# Side-chain replacements in a minibinder for an Orientia histidine kinase

The starting design is a 65-residue minibinder that lays two helices along a helical portion of a signal transduction histidine kinase from Orientia tsutsugamushi.

Target sequence: MENNNIEEKEKQTNLCSRLEAGKLARINCIDSIQYIRHIVNASTVSKLNIEAKVRDKGLNSDSEITKVLTDTSMLVDNLRDHLNDIIFYLDKP

Starting design: SKEEILKALDEISSQIDDVLDELRDLAEKQDDDGEIEIADILNEIIDYLEEAKDVYKQFIEAIFN

In silico complex, binder last:
């Protein structure tokens, strides 16, 4: 009977999402956006840590490391901007 | 618009994949060169971006399906 609890829980989750898709989808999207923002911020902290390590080891002039960190920073900025656009779209009257 | 958001999703997903490839190649090179601490931080960033990509794609599909 324990497998029935798992199946029923999965069915209940799917039904709830479909019955209230407009409101629940918006709430879940806001929570997911905040979680992705947290991940983006954590990546920024890790990037600052690696920049300090690169400088301490005298590798800050390495063009490959610099390019990768720059591309990563650009991606994080683009992702942050796109998340803001999605929030704006979802909040339109 | 929905179309603009879906286009941006496709562009962002491609950028995430490209940056992940760069990070993976760099992390492997740093590990081979004995820069274990740098490689570990790069792998941490890789893990964050992989998770963000998965969550991002799932929630967009949920909104627009």

All structures and binding effects here come from computation, and none of these binders has been made or assayed. Each variant is compared with the reference, meaning the best design so far.

## E37W

Problem: What happens when tryptophan replaces the binder's E37, early in helix 2?

Solution: E37W is predicted to impair binding. E37 forms a salt bridge with the target's K53, which tryptophan cannot do. That may explain the loss, but the variant cannot be placed reliably.

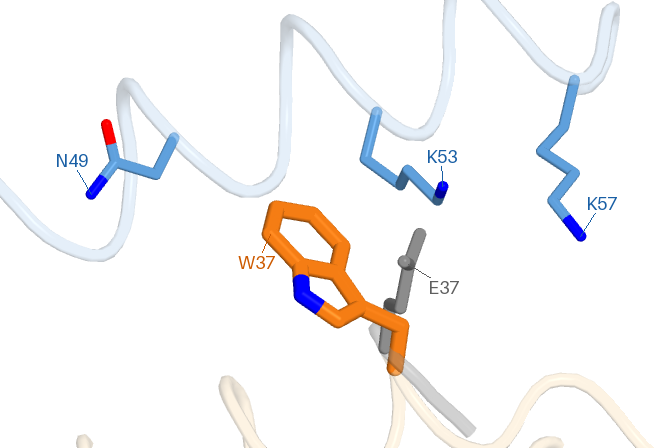
E37W near target N49, K53 and K57, with the old side chain gray, the new one orange and target residues blue. Each close-up shows one of several predicted models, with close polar atoms joined by dashes; the text follows the consensus of the predictions, so the two can differ.

## Y56Q

Problem: How does glutamine fare in place of the binder's Y56, in helix 2?

Solution: The calculation disfavors Y56Q. The tyrosine lies against target I36, L79, H82 and I86 and hydrogen-bonds to H82. Glutamine probably fills this largely nonpolar site poorly, although the variant's pose is uncertain.

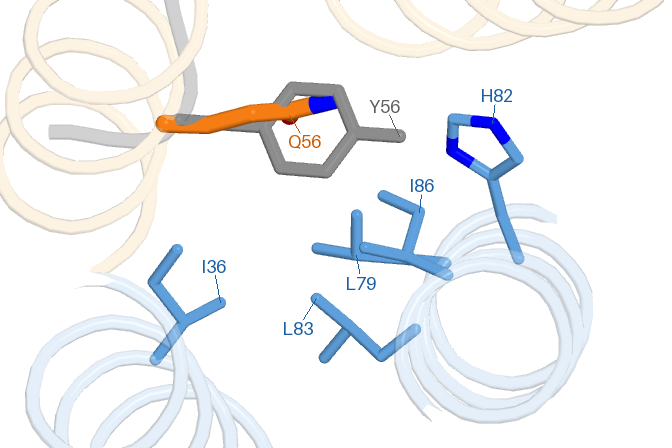
Y56Q overlaid on the reference pose, with target I36, L79, H82, L83 and I86.

## F59V

Problem: What follows from shrinking the binder's F59, late in helix 2, to valine?

Solution: F59V is predicted to improve binding greatly, and this variant becomes the reference. Phenylalanine touches target C29, S32 and I33, while valine keeps C29 and I33. Binder A52 and Y56 also lose target I39 and I36, respectively. A compact side chain may let the helices settle better, but the contacts alone do not explain the gain.

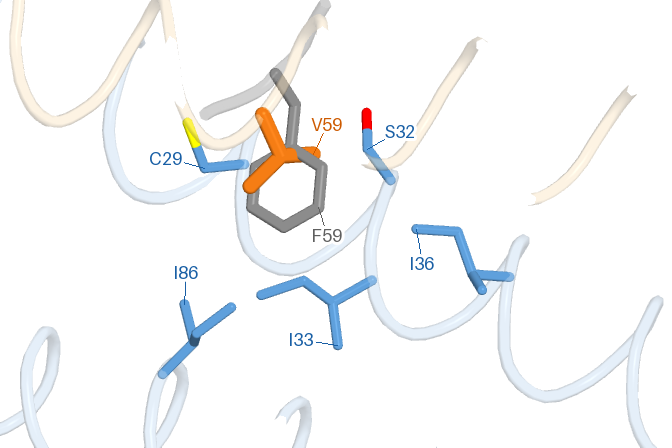
F59V with target C29, S32, I33, I36 and I86.

## I5K

Problem: What does lysine do in place of the binder's I5, early in helix 1?

Solution: I5K is predicted to be neutral and is not kept. Isoleucine meets target I86 and Y89, with a backbone hydrogen bond to H82. Lysine finds no lasting partner, and binder Y56 loses its hydrogen bond to H82 while gaining contact with target L83. These lost interactions appear dispensable or compensated.

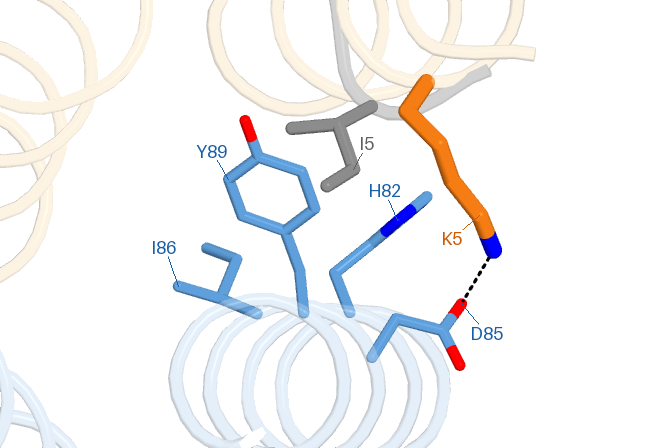
I5K with target H82, D85, I86 and Y89.

## L26Y

Problem: How does tyrosine compare with the binder's L26, late in helix 1?

Solution: L26Y is predicted to be deleterious. Leucine rests on target E64, I65 and V68. Tyrosine adds a hydrogen bond to target D62 but leaves V68, as does binder E22. The polar bond perhaps fails to repay the lost nonpolar packing.

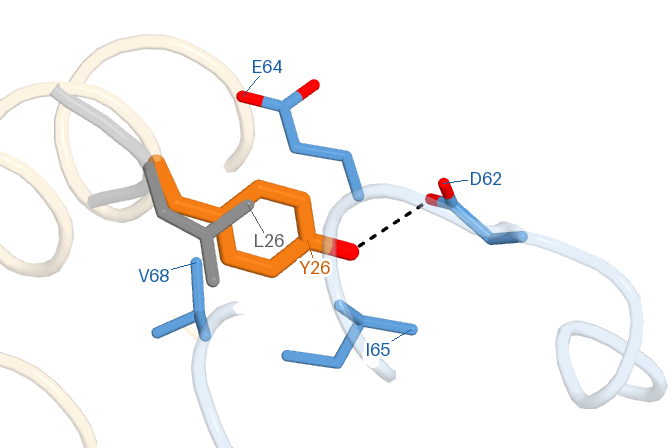
L26Y with target D62, E64, I65 and V68.

## E22K

Problem: What if lysine reverses the charge of the binder's E22, in helix 1?

Solution: E22K leaves predicted binding about the same, so E22 stays. Glutamate pairs with target K67 but sits near the negative D71. Lysine pairs with D71 instead and still touches target V68, so one salt bridge plausibly substitutes for the other.

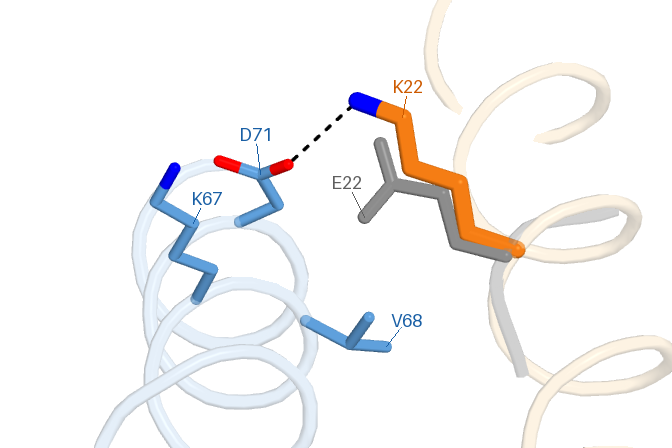
E22K with target K67, V68 and D71.

## E51D

Problem: What comes of shortening the binder's E51, in helix 2, to aspartate?

Solution: E51D is disfavored by the calculation. The hydrogen bond to target Y35 survives, but packing against Y35 and I39 disappears, and binder V59 loses target I33. Glutamate's extra methylene seems to supply useful nonpolar surface.

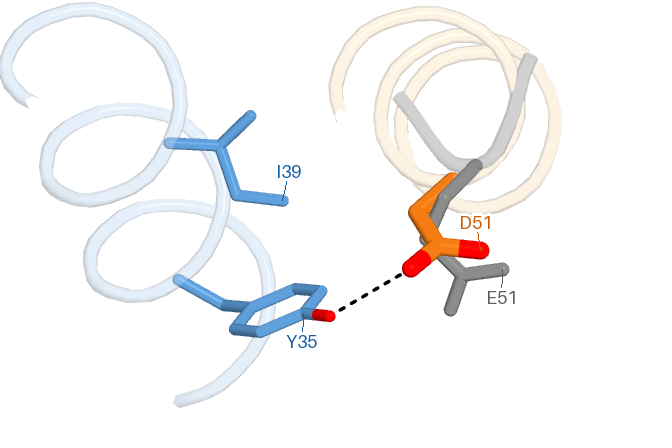
E51D with target Y35 and I39.

## I41L

Problem: Does it matter if the binder's I41, in helix 2, becomes its isomer leucine?

Solution: I41L is predicted to be beneficial and joins F59V in the reference. Both side chains contact target N49, I50 and K53, and only isoleucine reaches S46. With no new contact to credit, leucine's greater preference for helices is a possible cause.

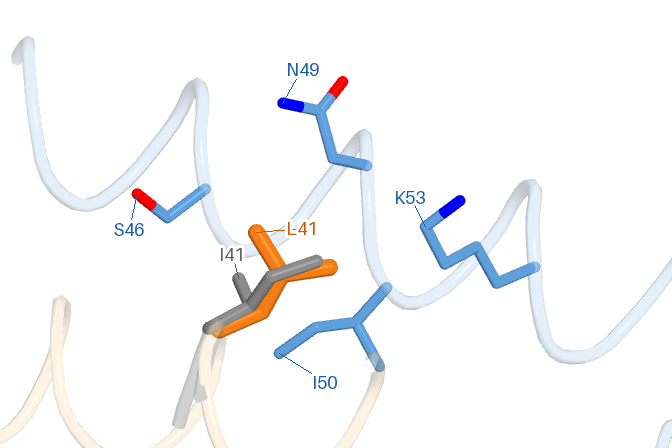
I41L with target S46, N49, I50 and K53.

## E37Q

Problem: What happens when glutamine removes the charge of the binder's E37 but keeps its shape?

Solution: E37Q is predicted to impair binding severely. In this reference, E37 forms salt bridges with target K53 and K57. Glutamine only touches and hydrogen-bonds to K53, and binder L41 loses that lysine. New packing elsewhere does not compensate, which suggests that the charge itself matters.

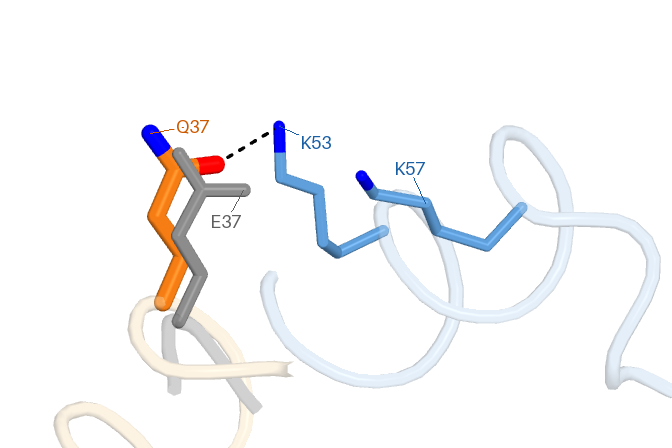
E37Q with target K53 and K57.

## E37W with F59V and I41L

Problem: How does tryptophan at binder position 37 fare in the present reference?

Solution: The calculation again disfavors E37W. The ring lies against target N49 and K53, but the salt bridges vanish and binder L41 loses K53. Its broad surface may partly offset the missing charge, which would explain a milder penalty than glutamine's.

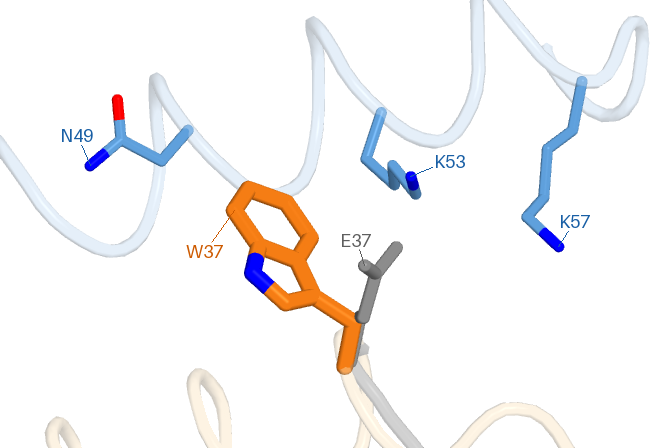
E37W with target N49, K53 and K57.

## L23Q

Problem: What does polar glutamine do in place of the binder's L23, in helix 1?

Solution: L23Q is neutral in the calculation and is not adopted. Leucine's contact with target V68 gives way to a hydrogen bond with target T72, and binder E22 also loses V68. The exchange appears roughly even.

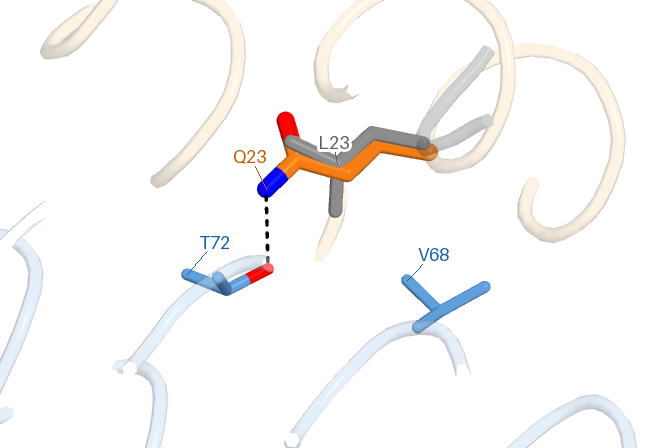
L23Q with target V68 and T72.

## Q15W

Problem: What if the binder's Q15, midway along helix 1, grows into tryptophan?

Solution: Q15W is strongly disfavored by the calculation. Glutamine touches target L75 and hydrogen-bonds to N78. Tryptophan covers target M74, L75 and N78 without that bond. Although contacts form farther away, nearby binder A8 and I12 lose target H82 and L79, respectively, so its bulk may also disturb the fit.

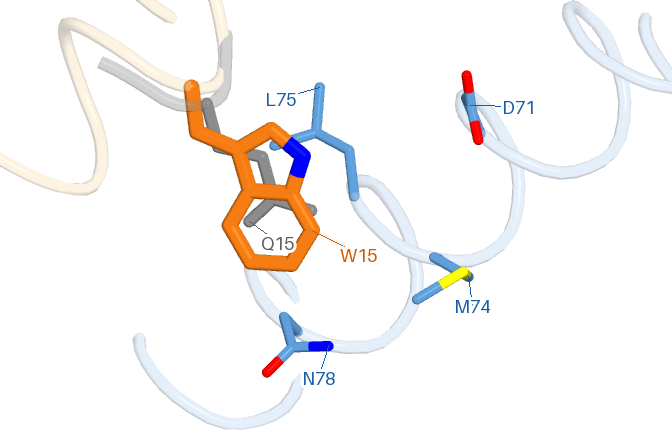
Q15W with target D71, M74, L75 and N78.

## Q15D

Problem: How does the smaller aspartate behave at binder position 15?

Solution: Q15D is predicted to be highly deleterious. Aspartate only grazes target L75 and makes no hydrogen bond to N78. Both a larger and a smaller residue lose this bond, pointing to the value of glutamine's reach and amide group.

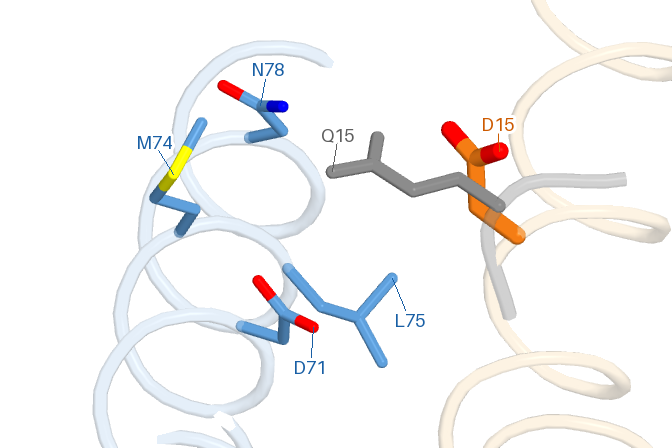
Q15D with target D71, M74, L75 and N78.

## L9Y

Problem: What follows when tyrosine replaces the binder's L9, in helix 1?

Solution: L9Y is favored by the calculation and enters the reference. Leucine and tyrosine alike make only glancing contact with target H82, so the contacts leave this gain unexplained.

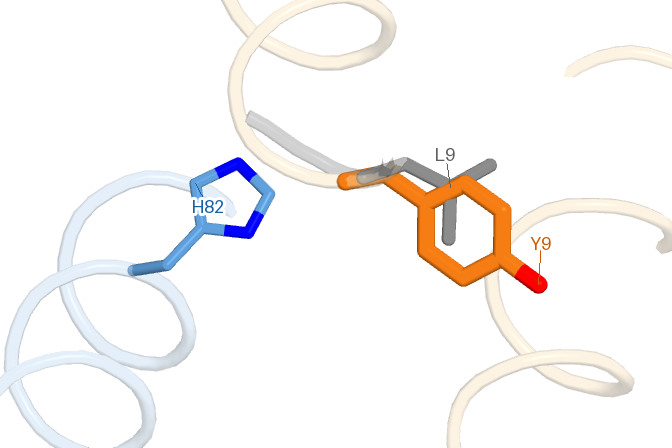
L9Y with target H82.

## L42E

Problem: What is the effect of glutamate in place of the binder's L42, in helix 2?

Solution: L42E is predicted to be neutral, and L42 stays. Leucine sits against target I50, which glutamate scarcely reaches. A new contact between binder Q30 and target I65 may offset the loss.

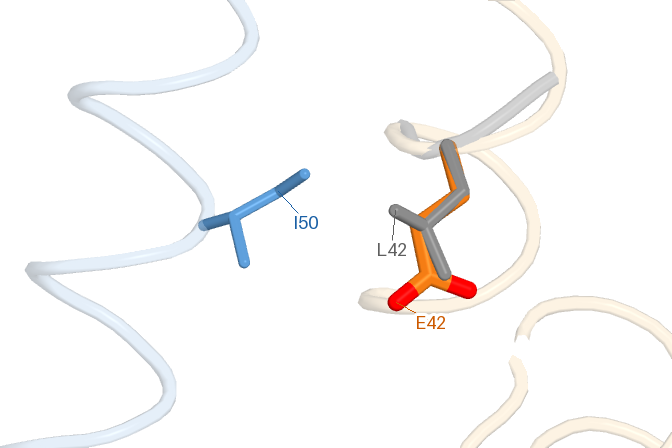
L42E with target I50.

## E22G

Problem: What if glycine removes the side chain of the binder's E22 altogether?

Solution: E22G makes little difference to predicted binding and is set aside. The salt bridge to target K67 and most packing disappear, but so does the like-charge encounter with target D71. These effects may cancel.

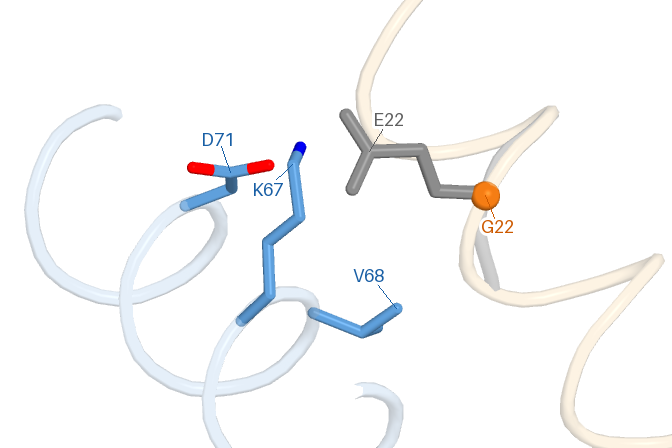
E22G with target K67, V68 and D71.

## E22D

Problem: How does a shorter acid, aspartate, fare at binder position 22?

Solution: E22D is also computed to be neutral, leaving the reference unchanged. Aspartate touches target V68 and remains near D71, yet loses the bridge to K67. This suggests that the bridge contributes little in the first place.

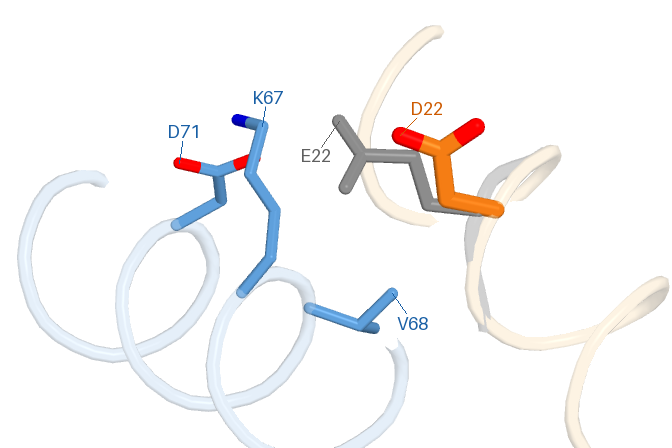
E22D with target K67, V68 and D71.

## K29R

Problem: What does arginine do in place of the binder's K29, at the end of helix 1?

Solution: The calculation is indifferent to K29R, so K29 stays. Either positive side chain forms a salt bridge with target E64.

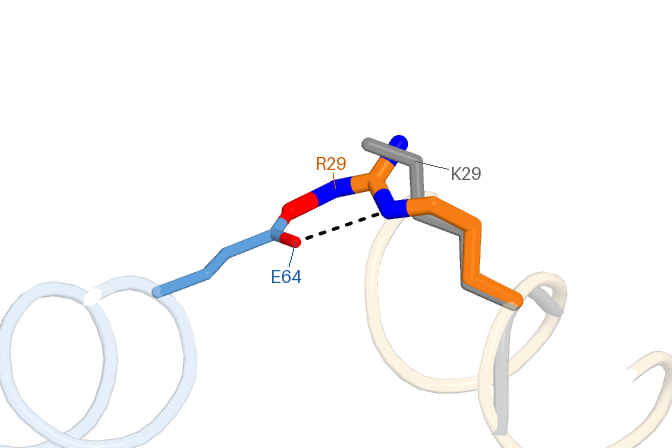
K29R with target E64.

## K29E

Problem: What happens when glutamate reverses the charge at binder position 29?

Solution: K29E is predicted to be neutral and is not kept. The salt bridge gives way to a like charge near target E64. Water may screen these charges, making either pairing unimportant.

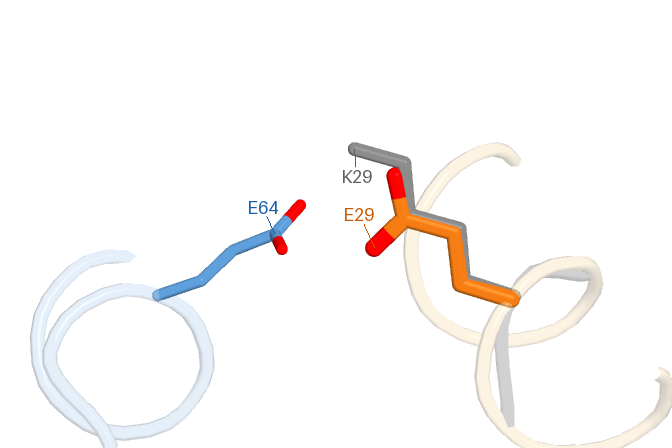
K29E with target E64.

## What the target wants from a binder

The best design carries L9Y, I41L and F59V. It is predicted to bind far better than the start, and its interface is modelled with confidence.

Final design: SKEEILKAYDEISSQIDDVLDELRDLAEKQDDDGEIEIADLLNEIIDYLEEAKDVYKQVIEAIFN

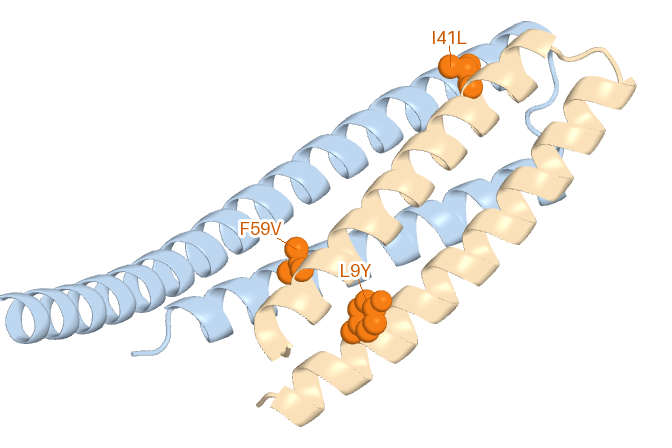
The final complex, with the target pale blue, the binder pale orange and the side chains changed by L9Y, I41L and F59V as orange spheres.

The predictions favor two polar anchors on the binder: glutamine at 15, hydrogen-bonded to target N78, and glutamate at 37, paired with target K53 and K57. For packing, they favor L26 against target I65 and V68, the full length of E51 against target Y35 and I39, and aromatic Y56 against target L79 and H82. They strongly prefer compact valine to phenylalanine at 59, beside target I33, and also prefer leucine at 41 and tyrosine at 9.

Binder positions 5, 22, 23, 29 and 42 tolerate the replacements tried. The changes to avoid, by these predictions, are removing the charge at 37, putting a bulky ring or short acid at 15, shortening E51, and placing tyrosine at 26 or glutamine at 56.